# A minibinder against a Flavobacterium KTSC domain

The starting design was a 75-residue minibinder, modelled with a strand and a helix lying against a KTSC domain-containing protein from Flavobacterium sp.

Target sequence: MKIFYTLLLLFLISNNSYSQNNCDQLPYSFSSYNEALKLVGNAKFSFVDYLNTSKSTVIQGAKYYSCDNKSGFMIIGVNNQRYIHQGVPINVWNNFKTAGSFGSFYNIYIKNNYQLSLK

Starting binder: QSLLEAVLELLGRTPSSAPIPMRVARRDDDDDDDDDDPALREQREAIRELRRRGWRLVSLERRGEYYELHFEREQ

This is the structural model for those sequences.
Amino acid sequence: MKIFYTLLLLFLISNNSYSQNNCDQLPYSFSSYNEALKLVGNAKFSFVDYLNTSKSTVIQGAKYYSCDNKSGFMIIGVNNQRYIHQGVPINVWNNFKTAGSFGSFYNIYIKNNYQLSLK
Amino acid sequence: QSLLEAVLELLGRTPSSAPIPMRVARRDDDDDDDDDDPALREQREAIRELRRRGWRLVSLERRGEYYELHFEREQ
Repeated sequence: MKIFYTLLLLFLISNNSYSQNNCDQLPYSFSSYNEALKLVGNAKFSFVDYLNTSKSTVIQGAKYYSCDNKSGFMIIGVNNQRYIHQGVPINVWNNFKTAGSFGSFYNIYIKNNYQLSLK
Repeated sequence: QSLLEAVLELLGRTPSSAPIPMRVARRDDDDDDDDDDPALREQREAIRELRRRGWRLVSLERRGEYYELHFEREQ
């Protein structure tokens, strides 16, 4: 009897950690861009990074969110509009941060390659 | 031969996920407006067309003054 309660309690404790805050609980596909912005912006990721774009007249900030340190979401301001990309390889993000022109890099390598998956 | 045609010929000769030695010049200025640069427009259009044909840019490696691009065909 005691062993059964102990195993059940451990099982219940393990399952109590399912919050909407973990990035591994995000859906693969989203019903809208606004839903993706909200869910990604509110989830907990193991790696979050920022790009200071003060030198750029086109890019108004970029933020990278990765659950596995291999690929991730990128939220970016472009000409005063926000965009979200999905499945951006971390090495593309790291090269983006060191680009001479953030606008040119984004338009060439990111803009058309890592589109958000919509239902 | 255009950049797009050269890249498509190379991808047609290589298996999926093979490294493709496509060199694209890095732009090292502070101006982010690439619409007026014909060389950057050609690079952008080539990569866009590759994506449309089912080739995904899966990694990018800096090699001094150029990037080495790696594409994989999506199934």

The binder's second strand made backbone hydrogen bonds from Leu57 to target Tyr114 and from Leu60 to target Asn91 and Asn95. Its second helix rested Leu40, Arg44 and Ile47 on target Ile108, while binder Val24, Ile47, Leu57, Leu60, Tyr67 and Leu69 surrounded target Tyr109.

All structures and outcomes here were computed, and none was tested experimentally. Each mutant was built on, and compared with, the best design so far, called the baseline. Mutations always refer to the binder.

## The strands facing the target's aromatic rings

The predicted affinity of W55F/L69F came out far behind the baseline. Binder Trp55, on the second strand, had made no steady contact, while Leu69, on the third, had packed against target Tyr109. A rigid phenyl ring may have crowded that tyrosine, but the mutant could not be placed reliably, so neither mutation could be singled out.

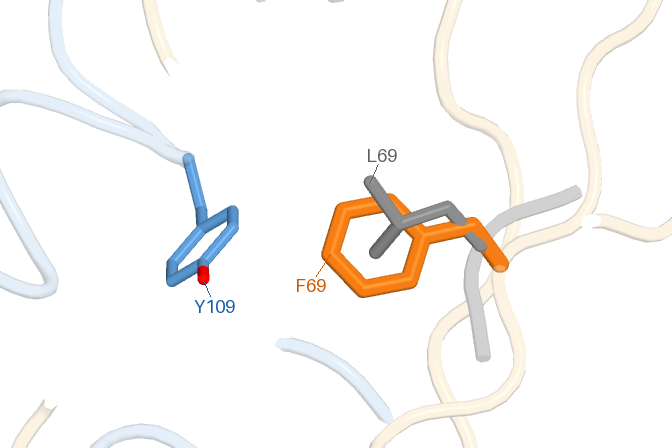
L69F beside target Tyr109, with the old side chain gray, the new one orange and target residues blue. Here and below, any dashes link polar atoms that lie close in one sampled model; the text follows the consensus of the predictions, so the two can differ.

According to the prediction, L57I/L60K bound far worse than the baseline. Both binder leucines had touched target Tyr109, and Leu60 also met target Phe105. No dependable pose emerged. Lysine would bring a charge among these rings, and isoleucine, which branches next to the backbone, might fit differently.

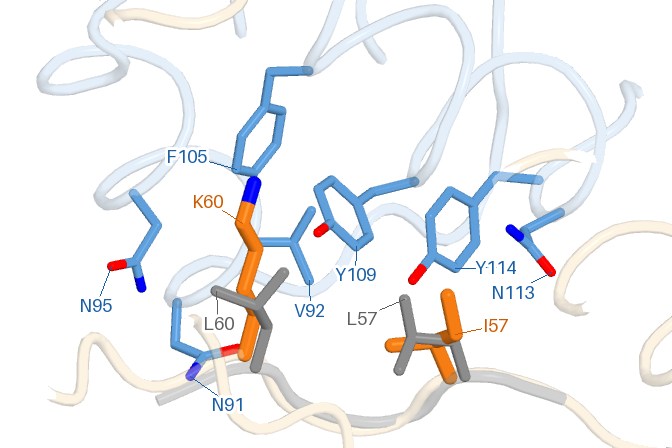
L60K and L57I laid onto the earlier pose, near target Asn91, Phe105, Tyr109 and Tyr114.

With L57R/S59G/L60M, the modelled hold on the target loosened greatly, and the binder's placement became uncertain. Arginine put a charge where binder Leu57 had met target Tyr109. Glycine, replacing a serine that only grazed target Asn91, could have made the strand floppier. Methionine kept position 60 hydrophobic, but its own effect could not be separated.

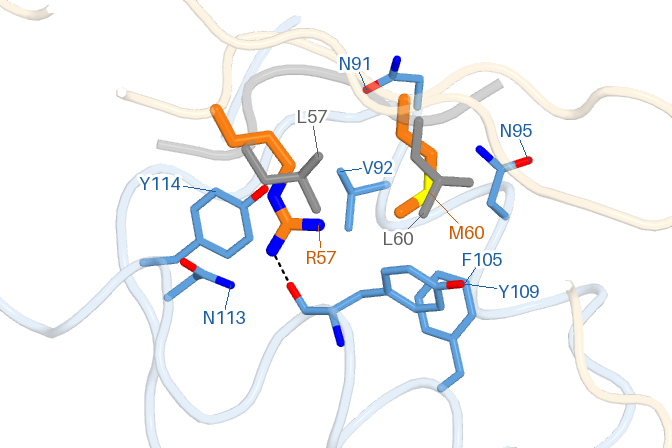
L60M and L57R near target Asn91, Phe105, Tyr109 and Tyr114.

D30L/L60R made the binder far inferior to the baseline in predicted binding, again without a trustworthy pose. Binder Asp30, in a loop, had only brushed target Lys55 and Gly100. Suspicion therefore fell more on Arg60, which offered a charged group to the aromatic surface that leucine had covered.

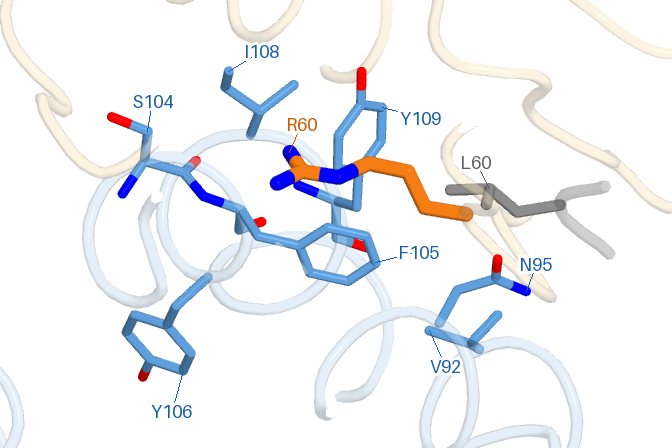
L60R laid onto the earlier pose, near target Val92, Asn95, Phe105 and Tyr109.

The binder with L60F/Y67W was predicted to underperform the baseline. Binder Leu60 and Tyr67, on neighbouring strands, had shared target Phe105 and Tyr109. Enlarging both may have overfilled the space, although the pose was too uncertain to confirm it. None of these mutants was kept.

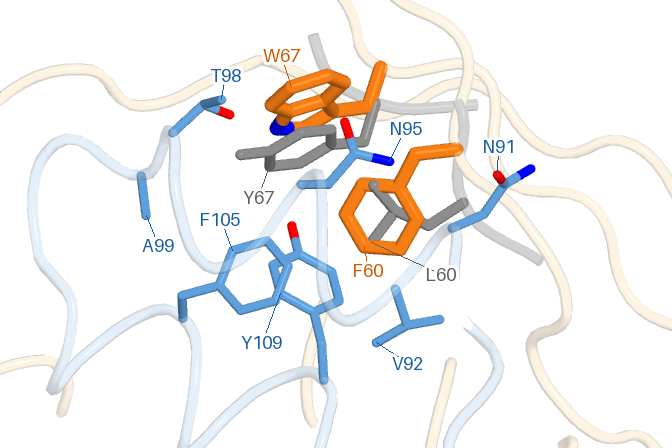
L60F and Y67W near target Asn95, Phe105 and Tyr109.

## The helix and its neighbouring strand

The computed affinity of R44V came out ahead of the baseline. Valine packed on target Asn107 and Ile108, just as arginine had. Elsewhere, binder Arg48 reached target Asn112 and binder Val24 lost its packing on target Tyr109. A compact, nonpolar side chain plausibly suited Ile108 better than a long, charged one. This mutant became the baseline.

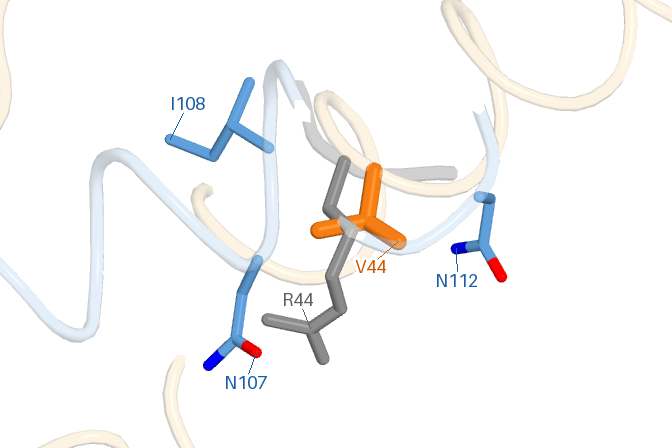
R44V near target Asn107, Ile108 and Asn112.

L60M/R62P was predicted to bind better than the baseline and was carried forward. Binder Met60 preserved the backbone hydrogen bonds and aromatic contacts, and added packing on target Val92 and Asn95, perhaps because its flexible, unbranched chain could follow the surface. Binder Pro62, like the arginine before it, scarcely met the target. Binder Leu40 gained target Ser104, and binder Arg51 gained target Asn113. The credit belonged to the pair.

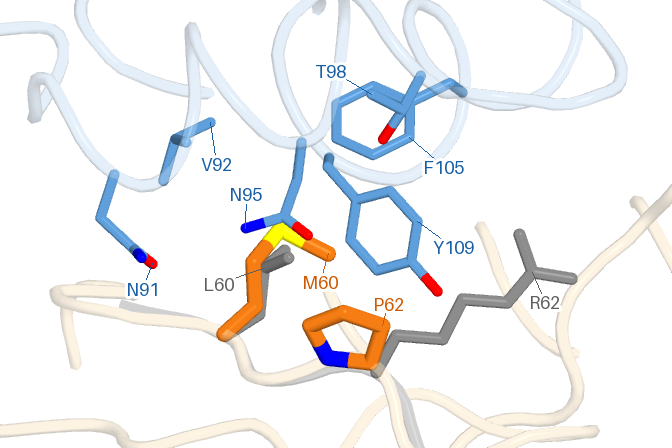
L60M and R62P near target Val92, Asn95, Phe105 and Tyr109.

With I47V, the predicted grip stayed about the same. In this baseline, binder Ile47 on the helix only skimmed target Ile108, Tyr109 and Asn113, whereas valine packed on Tyr109. Either branched hydrophobic residue apparently served, and isoleucine stayed.

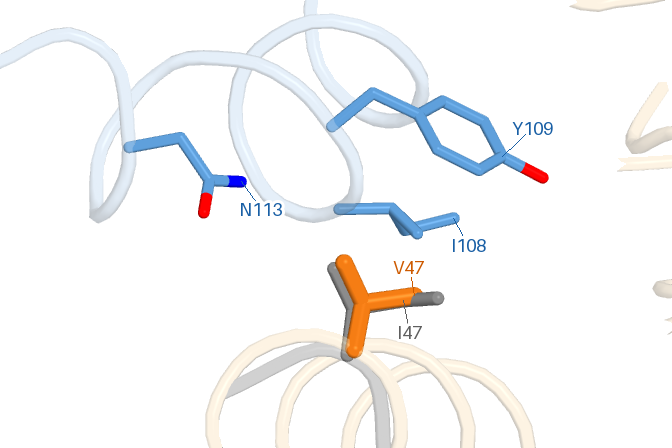
I47V near target Ile108, Tyr109 and Asn113.

V44R/M60L, which restored two starting residues, left the binder inferior to the baseline in modelled binding. Binder Arg44 kept valine's partners, but Leu60 lacked methionine's packing on target Asn95. Binder Leu40, Gln43 and Tyr67 also lost contacts, while Val24 and Ser59 gained some. The result supported keeping Val44 and Met60 without dividing the benefit between them.

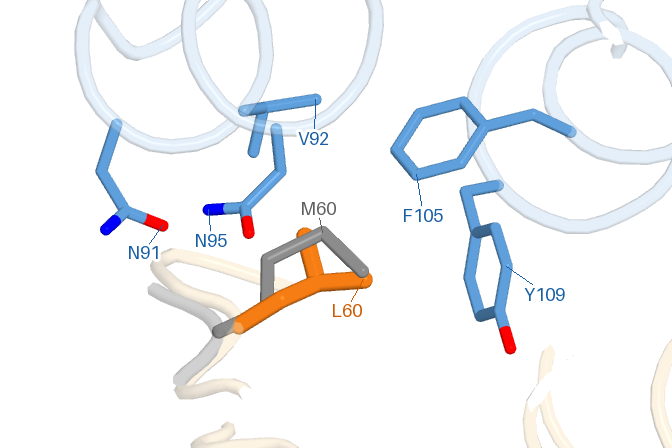
M60L near target Asn91, Val92, Asn95, Phe105 and Tyr109.

## The acidic loop and the rim

D29Y/V58I was predicted to underperform the baseline by a wide margin. Binder Asp29 had hovered by target Gly100 and Ser101, where tyrosine found no steady partner. Binder Ile58, like valine, just grazed target Pro89. Although binder Leu57 gained target Val92, binder Asp31, Leu40 and Val44 lost target Ser56, Ser104 and Asn107, respectively. The bulky ring may have unsettled the loop and nearby helix.

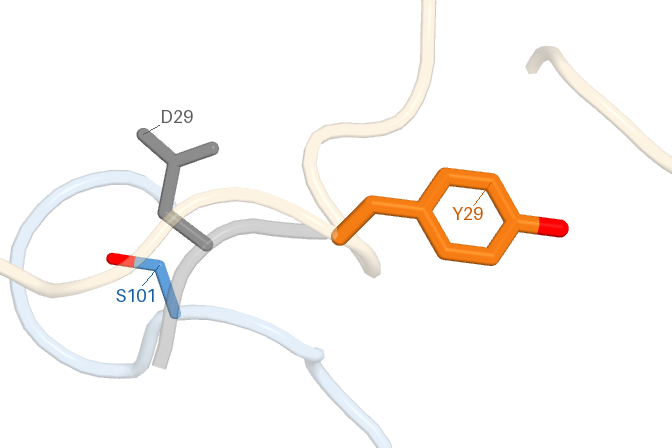
D29Y near target Ser101.

In predicted affinity, P21D/V24I/D32E came out ahead and became the baseline. On the binder's first strand, position 21 remained out of contact and position 24 barely met target Tyr109. In the loop, Glu32 gave up aspartate's faint contact with target Ser104. These local contacts did not explain the gain, though binder Arg27 now packed on target Ile108 and binder Leu57 on target Val92.

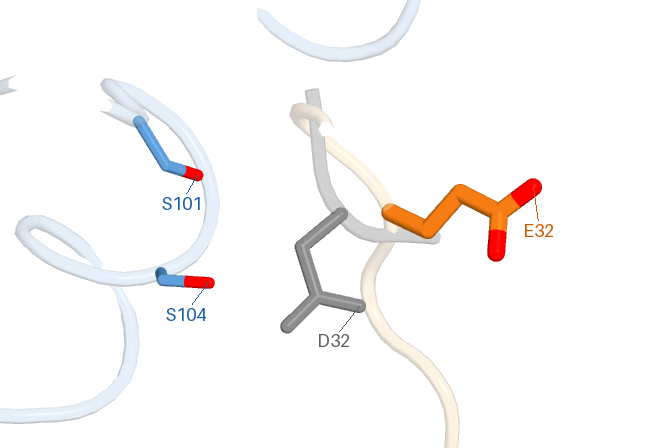
D32E near target Ser101 and Ser104.

The prediction had D29E/D30R/R51Q binding far worse than the baseline. Binder Glu29 still skimmed target Gly100 and Ser101, Arg30 kept the backbone hydrogen bond to Ser101, and Gln51 still met target Asn113. Elsewhere, binder Arg27 and Ile47 lost target Ile108 and binder Tyr67 lost target Asn95, while binder Arg48 gained target Asn112. Reversing a loop charge may have shifted the fit, but the cause was unresolved.

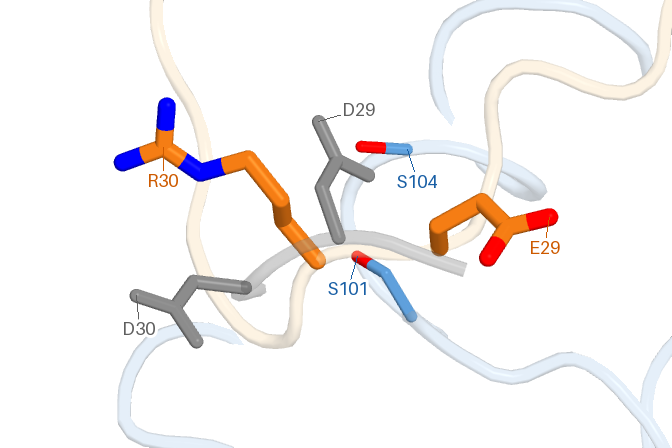
D30R and D29E near target Ser101 and Ser104.

With E32D/L50I, the modelled hold tightened, and both mutations were kept. Where glutamate had found no steady partner, binder Asp32 packed on target Thr57 and hydrogen-bonded to its backbone and side chain. Position 50 on the binder's helix stayed out of contact, while binder Ile24 gained target Tyr109 and binder Arg48 gained target Asn112. The shorter acid seemed to suit Thr57, but earlier designs had carried Asp32 without these bonds, so its surroundings probably mattered too.

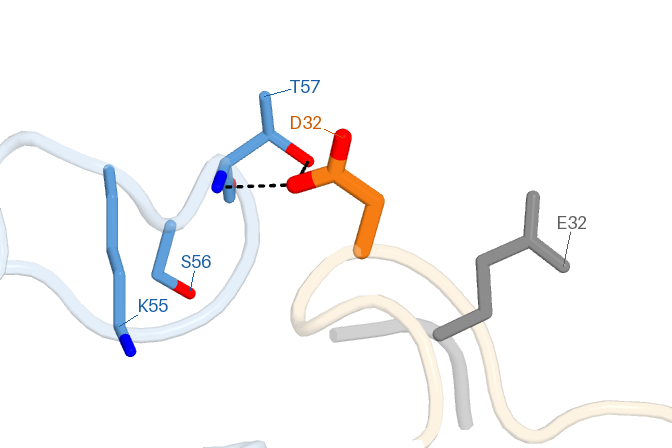
E32D near target Lys55, Ser56 and Thr57.

D31M/R56Q/L69F left the binder far inferior to the baseline in predicted binding, with no reliable pose. Binder Asp31 had nestled among target Lys55, Ser56, Ser101 and Phe102 and hydrogen-bonded to the backbone of target Phe102 and Gly103, a role methionine could hardly fill. Binder Arg56 had bonded to the backbone of target Gly87, possibly beyond glutamine's reach. Phe69 again risked crowding target Tyr109. Any of the three could have contributed.

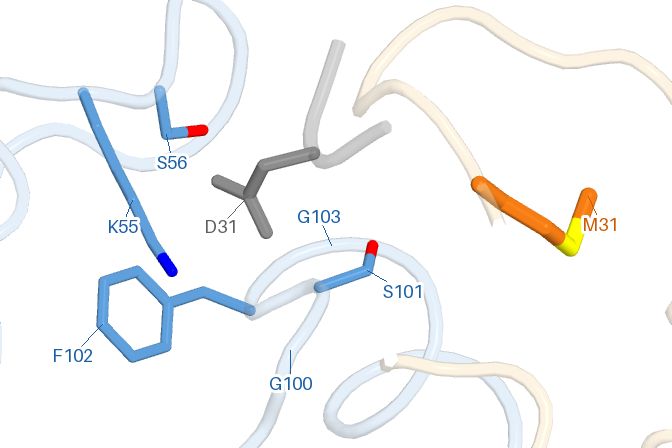
D31M laid onto the earlier pose, near target Lys55, Ser56, Phe102 and Gly103.

## Side chains across the central patch and its edge

R48T/M60Y was computed to fall far short of the baseline and could not be placed with confidence. Threonine was probably too short to replace binder Arg48 against target Asn112. Tyrosine put a rigid ring where binder Met60 had fitted among target Val92, Asn95, Phe105 and Tyr109, echoing the earlier mutant with phenylalanine there.

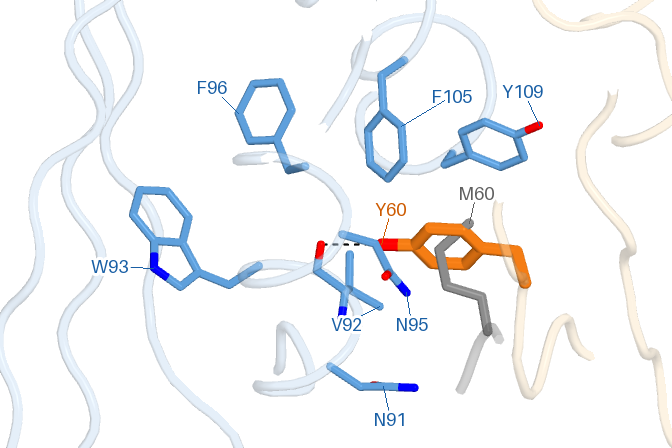
M60Y near target Val92, Asn95, Phe105 and Tyr109.

The predicted affinity of M60Q came out far behind the baseline. Binder Gln60 kept the backbone hydrogen bonds and even added a bond to target Asn95, but lost target Val92. Binder Arg27 also left target Ile108, and binder Asp32 lost its bonds to target Thr57. Since glutamine and methionine are similar in length, this single mutation suggested that nonpolar character mattered more here than an extra hydrogen bond.

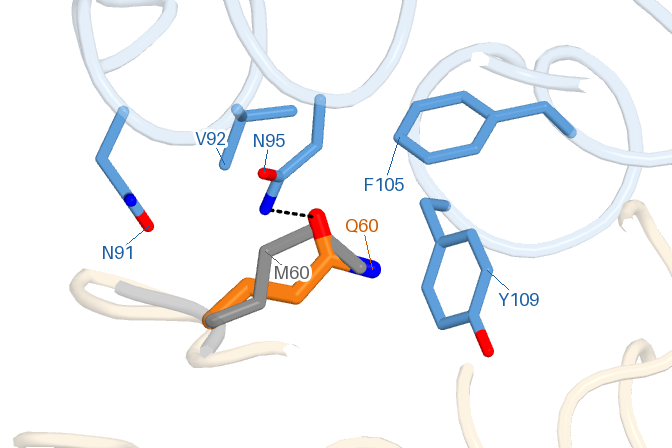
M60Q near target Asn91, Val92, Asn95, Phe105 and Tyr109.

According to the prediction, D32S bound worse than the baseline. Binder Ser32 lost both the packing and the hydrogen bonds with target Thr57 and merely brushed target Asn107. Shorter and uncharged, serine apparently could not hold this part of the loop as aspartate had.

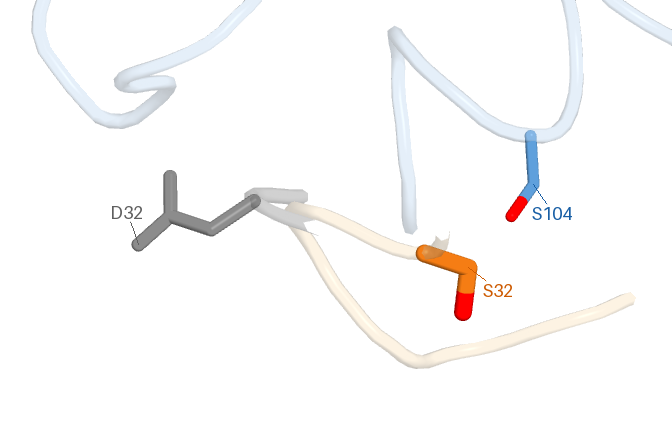
D32S near target Ser104, with the old binder laid onto the new pose.

With I47N, the computed hold loosened. Binder Asn47 still touched target Ile108 and Tyr109, but packing was lost between binder Ile24 and Tyr109 and between binder Asp32 and target Thr57. Given that valine had been tolerated, the likely problem was a polar amide on a hydrophobic surface.

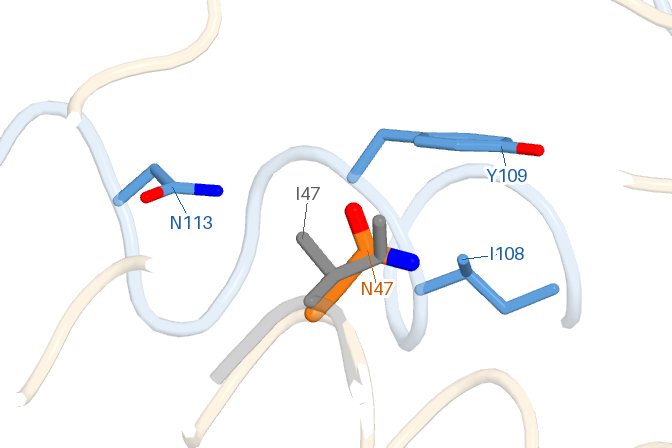
I47N near target Ile108, Tyr109 and Asn113.

I24M put the binder on par with the baseline in predicted binding. Methionine packed on target Tyr109 as isoleucine had, suggesting some freedom of shape there. Binder Asp32 lost part of its contact with target Thr57 at no evident cost. Ile24 was retained.

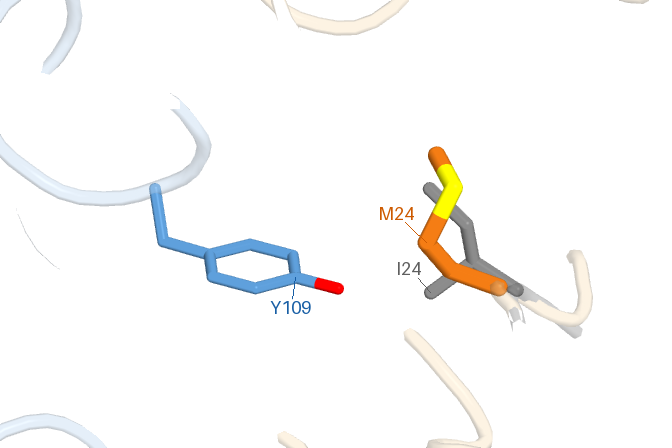
I24M beside target Tyr109.

## The interface as a whole

The best design was the one reached with E32D/L50I. It differed from the start by P21D/V24I/R44V/L50I/L60M/R62P, had a confidently modelled interface and was predicted to bind far better.

Final binder: QSLLEAVLELLGRTPSSAPIDMRIARRDDDDDDDDDDPALREQVEAIREIRRRGWRLVSMEPRGEYYELHFEREQ

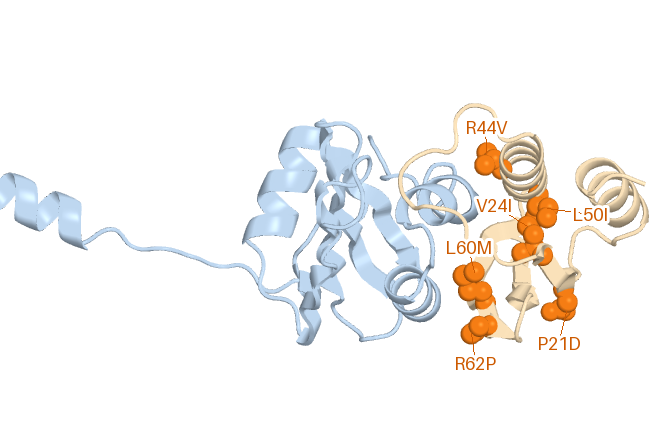
The final complex, with the target pale blue, the binder pale orange and side chains that differ from the start as orange spheres.

The predictions favored a hydrophobic cover over target Phe105, Ile108 and Tyr109. On the binder, that meant flexible, nonpolar methionine at 60, compact valine at 44, isoleucine or valine at 47, and isoleucine or methionine at 24. Binder Leu57, Tyr67 and Leu69 completed the cover and were best left alone, though they were only ever changed in combination.

Around this patch, the favored design paired its second strand with target Asn91, Asn95 and Tyr114 through backbone hydrogen bonds and held the backbone of target Gly87 with Arg56. Its loop offered short acids: Asp29 to target Ser104, Asp31 to the backbone of target Phe102 and Gly103, and Asp32 to target Thr57.

The clearest things to avoid were polar amides at binder positions 47 and 60 and serine at 32. Mutants with charges or rings at 60, phenylalanine at 69, or larger residues at 29 to 31 also fared poorly in the predictions, though always alongside other mutations.